Side-chain swaps in a minibinder for a helix-turn-helix regulator

The target is a helix-turn-helix transcriptional regulator from Streptomycetaceae.

Target sequence: MIDVTKKHVLRLAQVRAALVSGEARQLRVAAHLSVSEVASECGVDQSTIWRWENGVRTPRGKTALIYGEIIQSLRKQAAPAAKRESA

Starting binder: PASRKEYLKAAKAVRKAGKIIRKKIKTADGKSRKTLKIQLKDSKKLEAFLRRAAREGGPKGLAEIAQNIYDFFRLFASKAEARRFVRENVLQ

This is the structural model for those sequences.
């Protein structure tokens, strides 16, 4: 039986690290996205997004994984120009 | 990182935000009132964190603290109100 929860744990660790470093908030703000807009996409109350970004609550579960996908997508959008300049 | 004085000023701003939330609770309906009560509790936690950071040192710069308080205030107020609040109470 394949342990799917192990991959989810790694994805949770990634989003938690982005929150602790402040990268997640920086990406959201740079994309001109409000806490409310991200909360709507994740299916959570807007206070939940604020709590995650400020370390008041540790993200978990499916909603945290959805938030992680949003942040990863924003990171990819920010990275292509930086990769070209590096190359 | 932010200075002791800057952390204390931010903590006082969050306390003021809590008073504003209490006023909004007085006229809120059931669902909005529940949300505002959660936000009031969060404001108390944030204030305590900022006061602790003032005493012990904290890692965040003023710009990050201001963005955090702006995002918090936007949960119950307009964009214009949140900008004004942060300008007047955190950055001045």
């Amino acid at each position: 039986m394949i342990d799917v929860t192990k991959k989810h744990v790694l994805r949770l660790a990634q989003v938690r690290a982005a929150l602790v470093s402040g990268e997640a908030r920086q990406l959201r703000v740079a994309a001109h996205l409000s806490v409310s807009e991200v909360a709507s996409e994740c299916g959570v109350d807007q206070s939940t997004i604020w709590r995650w970004e400020n370390g008041v609550r540790t993200p978990r579960g499916k909603t945290a994984l959805i938030y992680g996908e949003i942040i990863q997508s924003l990171r990819k959008q920010a990275a292509p120009a930086a990769k070209r300049e590096s190359a | 990182p932010a200075s002791r004085k800057e952390y204390l000023k931010a903590a006082k701003a969050v306390r003021k935000a809590g008073k504003i939330i209490r006023k909004k609770i007085k006229t809120a309906d059931g669902k909005s009132r529940k949300t505002l009560k959660i936000q009031l509790k969060d404001s108390k936690k944030l204030e305590a964190f900022l006061r602790r950071a003032a005493r012990e040192g904290g890692p965040k710069g003023l710009a990050e603290i201001a963005q955090n308080i702006y995002d918090f205030f936007r949960l119950f107020a307009s964009k214009a109100e949140a900008r004004r609040f942060v300008r007047e109470n955190v950055l001045q």

All structures here are computed, so every effect on binding is a prediction rather than a measurement.

Q: What does N68Y/D71N/F72Y/L75I do to the starting binder, our first template? On its third helix, Asn68 hydrogen-bonds to target Trp50 and Asn54, Asp71 forms a salt bridge with target Arg28, and Phe72 and Leu75 lie against target Trp50.

A: Computed binding goes down sharply, and the variant has no reliable placement on the target. Polar and nonpolar contacts are altered together, so no single swap can be blamed.

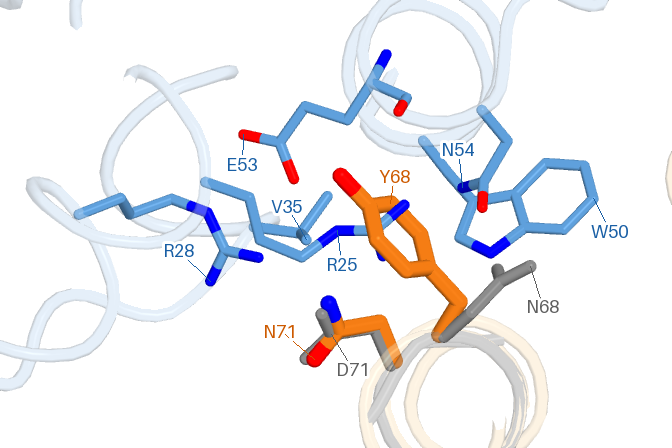
N68Y/D71N laid onto the template's pose near target Arg28, Trp50 and Asn54, with old side chains gray, new ones orange and target residues blue. Dashes in these pictures mark polar contacts in a single prediction; only those that persist from model to model count as bonds in the text.

Q: How does F72H fare, exchanging the binder ring that rests on target Trp50 for another?

A: It is predicted to bind much more weakly, with no dependable model of the complex. Histidine is smaller and more polar than phenylalanine, and probably covers tryptophan's broad ring poorly.

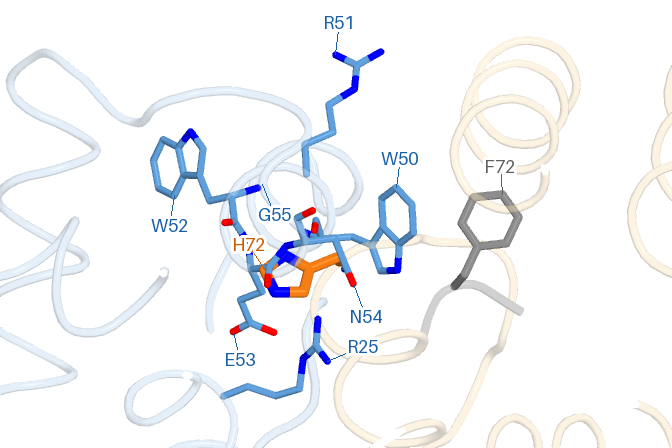
F72H overlaid on the template near target Trp50.

Q: Asp42, on the binder's second helix, touches target Trp50 and forms a salt bridge with target Arg51. What follows from D42S?

A: A large fall in computed binding follows, and the binder's position becomes uncertain. Short, uncharged serine presumably cannot replace the attraction between carboxylate and arginine.

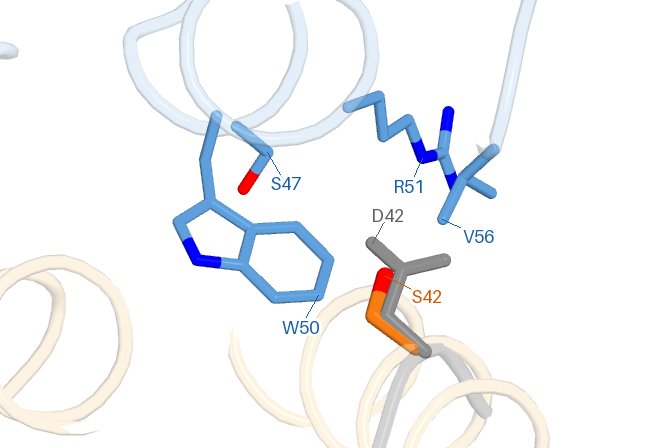
D42S overlaid on the template near target Trp50 and Arg51.

Q: What about D42F/N68V/D71M/F72Y? Binder Asp42 and Asp71 pair with target Arg51 and Arg28, while binder Asn68 and Phe72 meet target Trp50.

A: Much weaker binding is predicted, without a convincing bound arrangement. Hydrophobic replacements cannot supply the original salt bridges or side-chain hydrogen bonds, which may be why the set suffers.

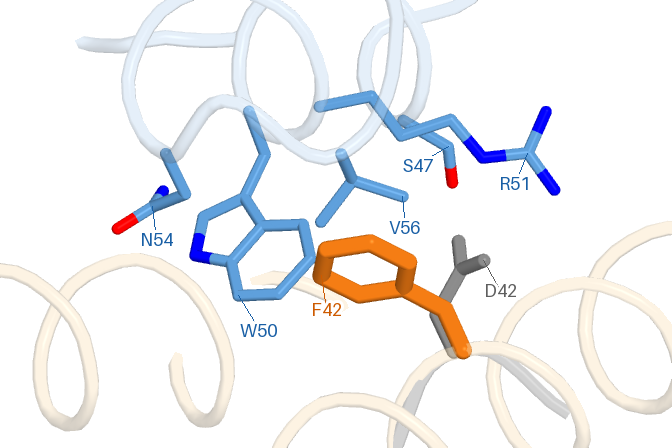
D42F overlaid on the template near target Trp50, Arg51 and Val56.

Q: In the binder, Lys24 has no steady partner, Ile38 grazes target Arg51, Lys60 sits near target Arg25, and Leu75 rests on target Gln46 and Trp50. What does K24R/I38E/K60E/L75A do?

A: Computed binding goes down steeply, leaving no trustworthy contacts to read. Trimming leucine to alanine could remove important packing, though this round does not isolate that swap.

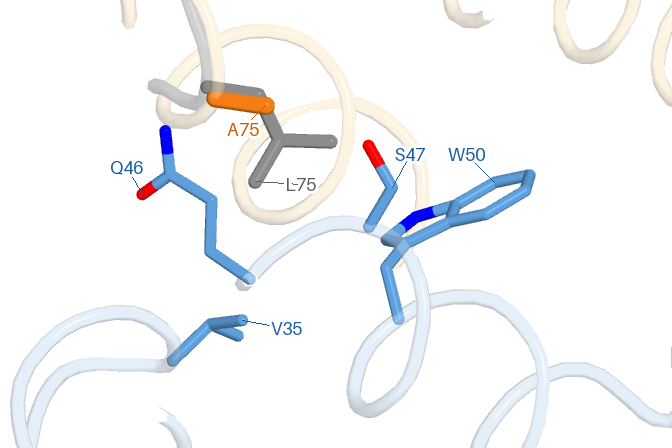
L75A overlaid on the template near target Gln46 and Trp50.

Q: How does D42A/E64R/D71Q/L75K compare? The binder's Asp42 and Asp71 pair with target arginines, its Glu64 brushes target Arg25, and its Leu75 meets target Trp50.

A: This variant is predicted to bind far more weakly and cannot be placed with confidence. Removing acids and adding positive charges plausibly clashes with an arginine-rich surface.

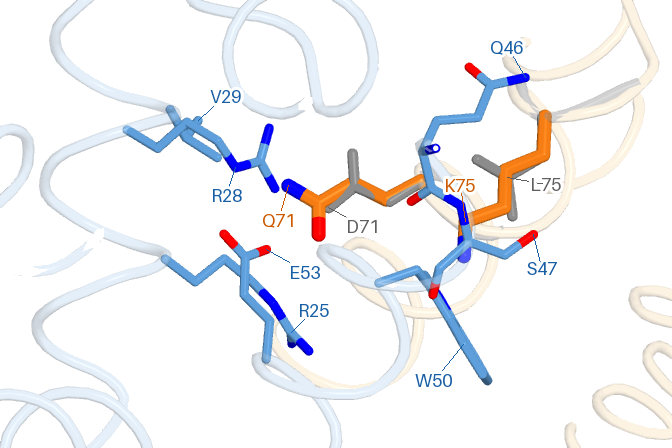
D71Q/L75K overlaid on the template near target Arg28, Gln46 and Trp50.

Q: Gln67, on the binder's third helix, leans on target Val29. What happens with Q67N?

A: Computed binding drops a long way, and the modeled complex is unreliable. Asparagine keeps the amide but is one methylene shorter, so it may fail to reach the valine.

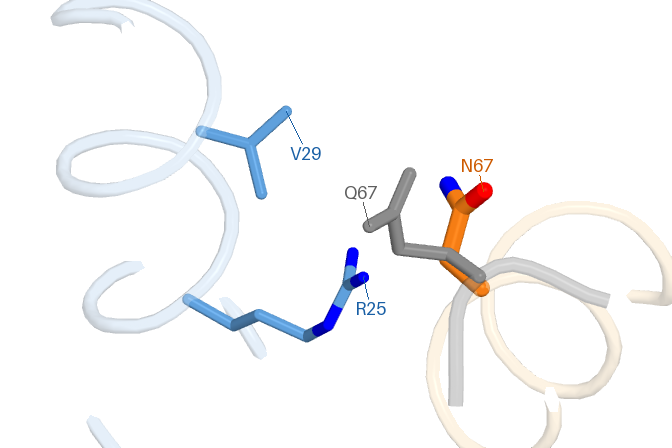
Q67N with target Arg25 and Val29.

Q: What comes of T35I/D42E/L46Q/D71Y? Binder Thr35 skims target Asp45, binder Leu46 lies against target Trp50, and the two aspartates pair with target Arg51 and Arg28.

A: The prediction is much weaker binding, with no clear way of docking. A lost charge at binder position 71, added polarity at 46 or a longer acid at 42 could each contribute.

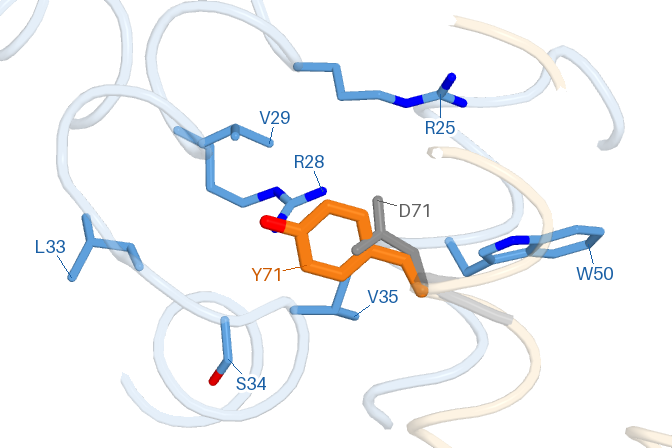
D71Y overlaid on the template near target Arg28 and Val35.

Q: Binder Leu75 nestles against target Gln46 and Trp50, with a backbone hydrogen bond to the former. What does L75S do alone?

A: It sends computed binding far down and yields no credible bound structure. Serine likely lacks the nonpolar bulk to fill this space.

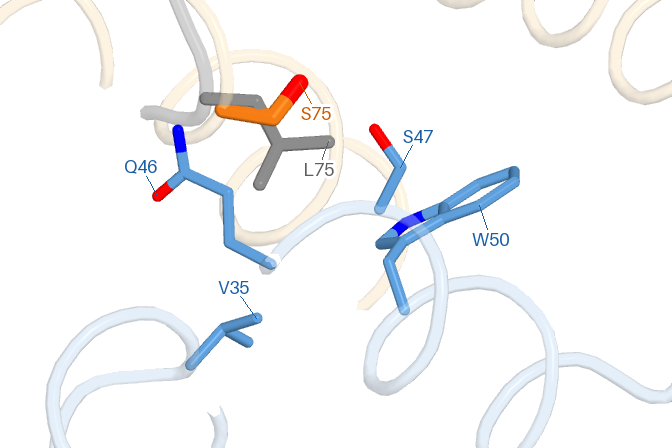
L75S overlaid on the template near target Gln46, Ser47 and Trp50.

Q: Binder Asp71 pairs with target Arg28 and touches target Val35, but also lies near the target's negative Glu53. What is the effect of D71Q?

A: The variant is predicted to bind much more weakly, and its placement is doubtful. The salt bridge appears to be worth more than any relief from repulsion, although glutamine's extra length may also matter.

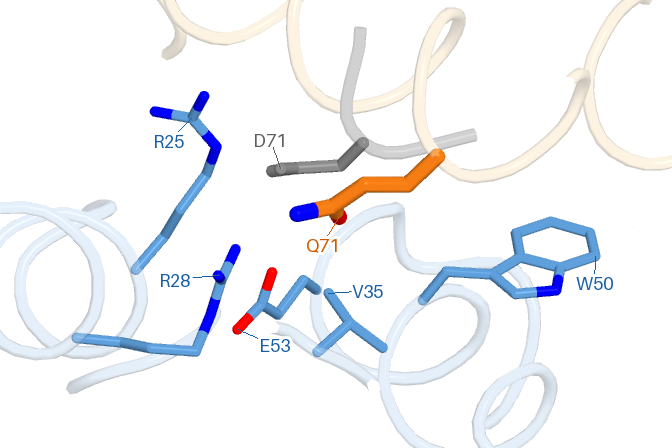
D71Q with target Arg28, Val35 and Glu53.

Q: Ile38, on the binder's second helix, only grazes target Arg51. How does I38E fare alone?

A: Computed binding goes up, and this variant becomes the template. Glu38 forms a salt bridge with that arginine, apparently making a marginal contact useful. The earlier set containing I38E therefore probably suffers from its other swaps.

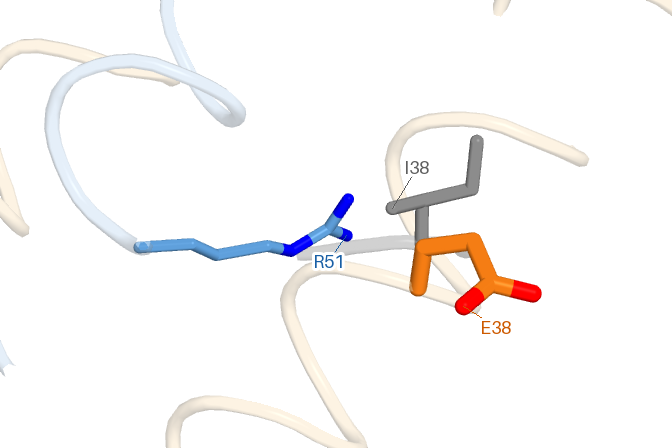
I38E with target Arg51.

Q: Lys60, in a binder loop, holds a positive charge near target Arg25. What does K60Q change?

A: The binder is predicted to bind much more tightly, and K60Q joins I38E in the template. Gln60 hardly contacts the arginine, so the likely benefit is removing repulsion while staying polar. Binder Lys45 also gains contact with target Val56.

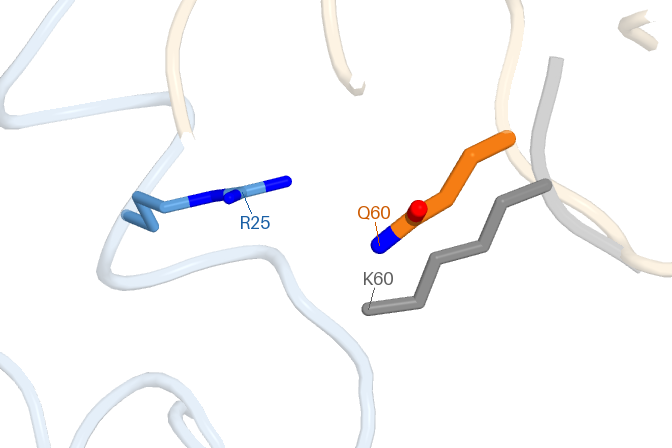
K60Q with target Arg25.

Q: What about D42V/Q60E/F72V/R74T? Binder Asp42 pairs with target Arg51 and binder Phe72 covers target Trp50, while binder Gln60 and Arg74 lightly brush target Arg25 and Gln46.

A: Computed binding goes down heavily, with no well-defined complex. The valines are plausible causes, since other single swaps at both positions are costly, but the effects are not separated here.

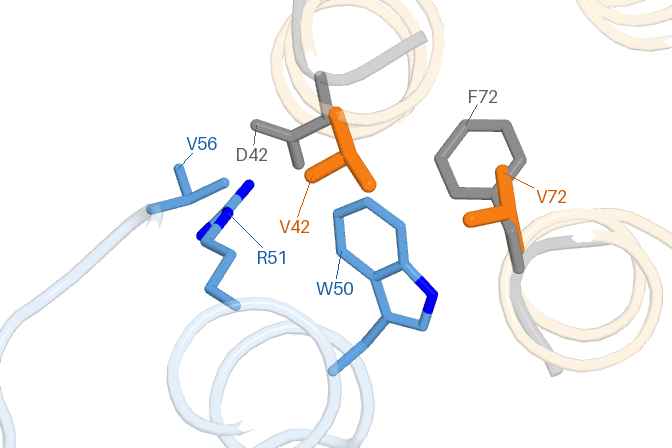
D42V/F72V overlaid on the template near target Trp50 and Arg51.

Q: Phe49, on the binder's second helix, has no lasting contact with the target. What does F49Q do?

A: Predicted binding stays about level, and the template is kept. Gln49 hydrogen-bonds to the backbone of target Asn54, while binder Asn68 loses its backbone hydrogen bond with target Trp50. The gain and loss may cancel.

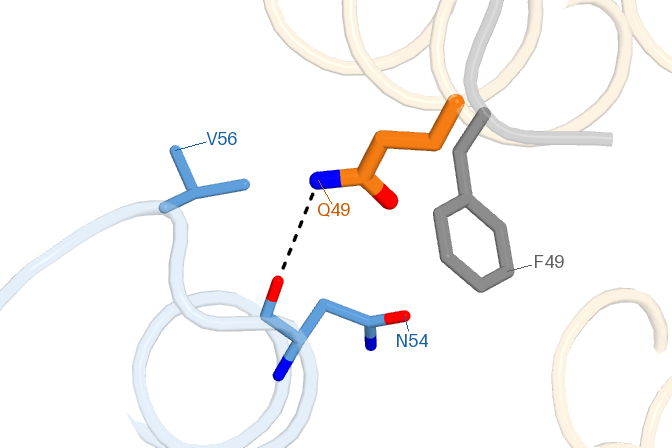
F49Q with target Asn54 and Val56.

Q: On the same helix, binder Lys45 rests against target Val56. How does K45I compare?

A: Computed binding is essentially unchanged, so the swap is not adopted. Ile45 touches the same valine, suggesting that lysine's hydrocarbon stem and a branched side chain serve similarly.

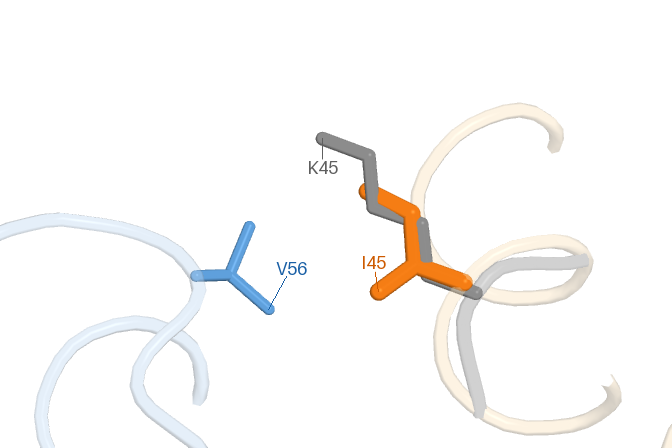
K45I with target Val56.

Q: Binder Gln60 makes only glancing contact with target Arg25. What happens with Q60M?

A: Far weaker binding is predicted. Met60 also just skims the arginine, but binder Asn68 loses a hydrogen bond to it. A nonpolar neighbor may disturb this polar cluster, though the contacts do not fully explain so large an effect.

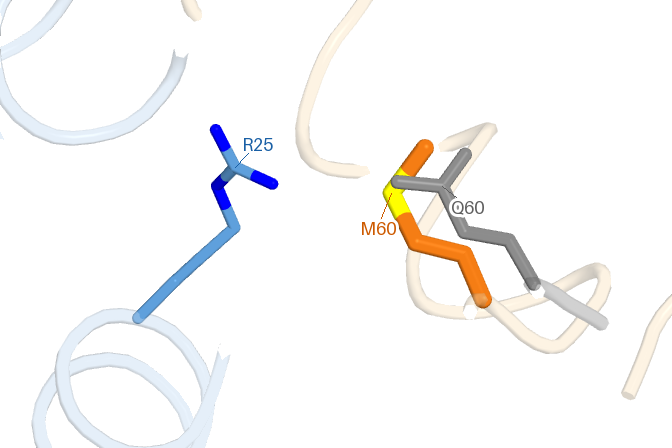
Q60M with target Arg25.

Q: What does T35K/K45I/F49Q/Q60E do? In the template, Thr35 and Phe49 lack steady partners, Lys45 meets target Val56, and Gln60 grazes target Arg25.

A: This variant is predicted to bind more tightly, and all four swaps enter the template. Binder Lys35 and Glu60 form salt bridges with target Asp45 and Arg25, respectively. Binder Ile45 keeps the valine contact, and binder Gln49 bonds to the backbone of target Asn54. Binder Gln39 loses its hydrogen bond to target Ser47, and binder Asn68 its backbone bond with target Trp50. Since K45I and F49Q each change little alone, the new charge pairs are the likelier explanation, but neither is tested by itself.

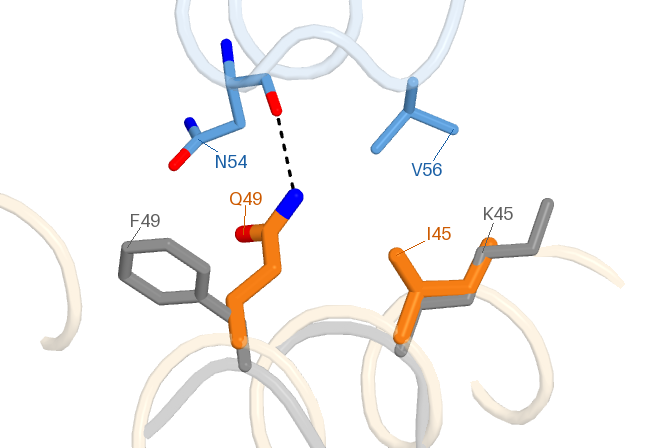
K45I/F49Q with target Asn54 and Val56.

Q: Binder Asn68 now hydrogen-bonds to target Arg25, Trp50 and Asn54. What follows from N68L?

A: Computed binding goes down sharply, so the template stands. Leu68 lies against target Arg25 and Asn54 and has a backbone bond with target Trp50, but its side chain cannot hydrogen-bond. Binder Glu60 also loses its salt bridge. Similar size seems no substitute for the amide.

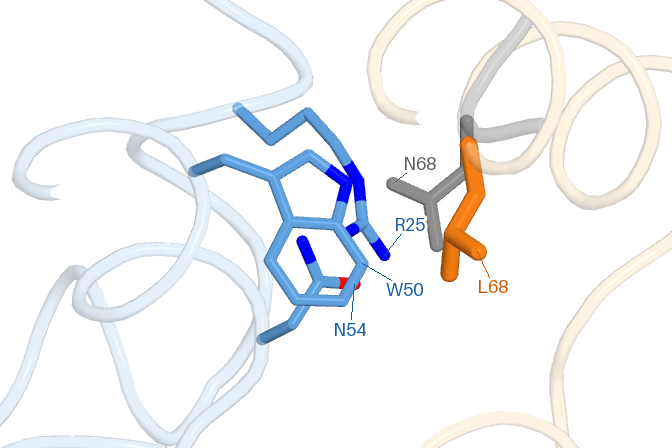
N68L with target Arg25, Trp50 and Asn54.

Q: Binder Phe72 still rests on target Trp50. How does F72L fare?

A: It is predicted to bind more weakly and is not kept. Leu72 maintains the contact, and binder Asn68 regains its backbone bond with that tryptophan. A broad, nonpolar ring probably fits the indole better.

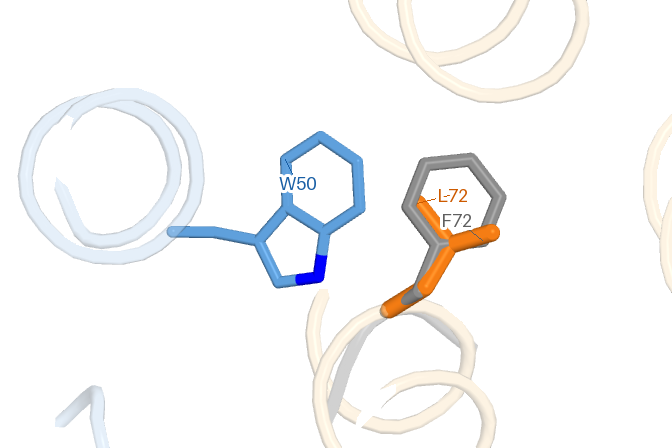
F72L with target Trp50.

The best design overall carries T35K/I38E/K45I/F49Q/K60E relative to the start and is predicted to bind much more tightly, in a confidently modeled complex.

Final binder: PASRKEYLKAAKAVRKAGKIIRKKIKTADGKSRKKLKEQLKDSKILEAQLRRAAREGGPEGLAEIAQNIYDFFRLFASKAEARRFVRENVLQ

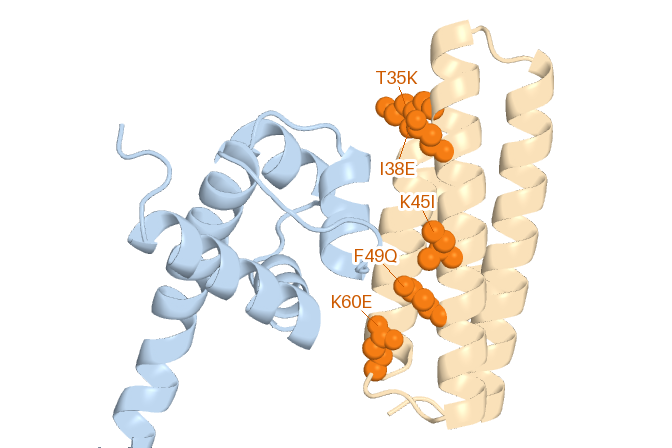
The final complex, with the target pale blue, the binder pale orange and side chains that differ from the start as orange spheres.

The predictions favor a binder that surrounds target Trp50 with the nonpolar side chains Leu46, Phe72 and Leu75. Beside them, binder Asn68 supplies hydrogen bonds, and binder Gln67 has the length to reach target Val29.

Around this center they favor complementary charges: binder Glu38 and Asp42 for target Arg51, binder Asp71 for target Arg28, and binder Glu60, or at least polar glutamine, near target Arg25. Binder Lys35 complements target Asp45, though its support, like that for Glu60, comes only from a combined swap. Binder position 45 accepts lysine or isoleucine, and 49 accepts phenylalanine or glutamine.

On the binder, the predictions argue against neutralizing Asp42 or Asp71, placing lysine or methionine at 60, shortening Gln67, making Asn68 hydrophobic, or trading Phe72 or Leu75 for something smaller or more polar.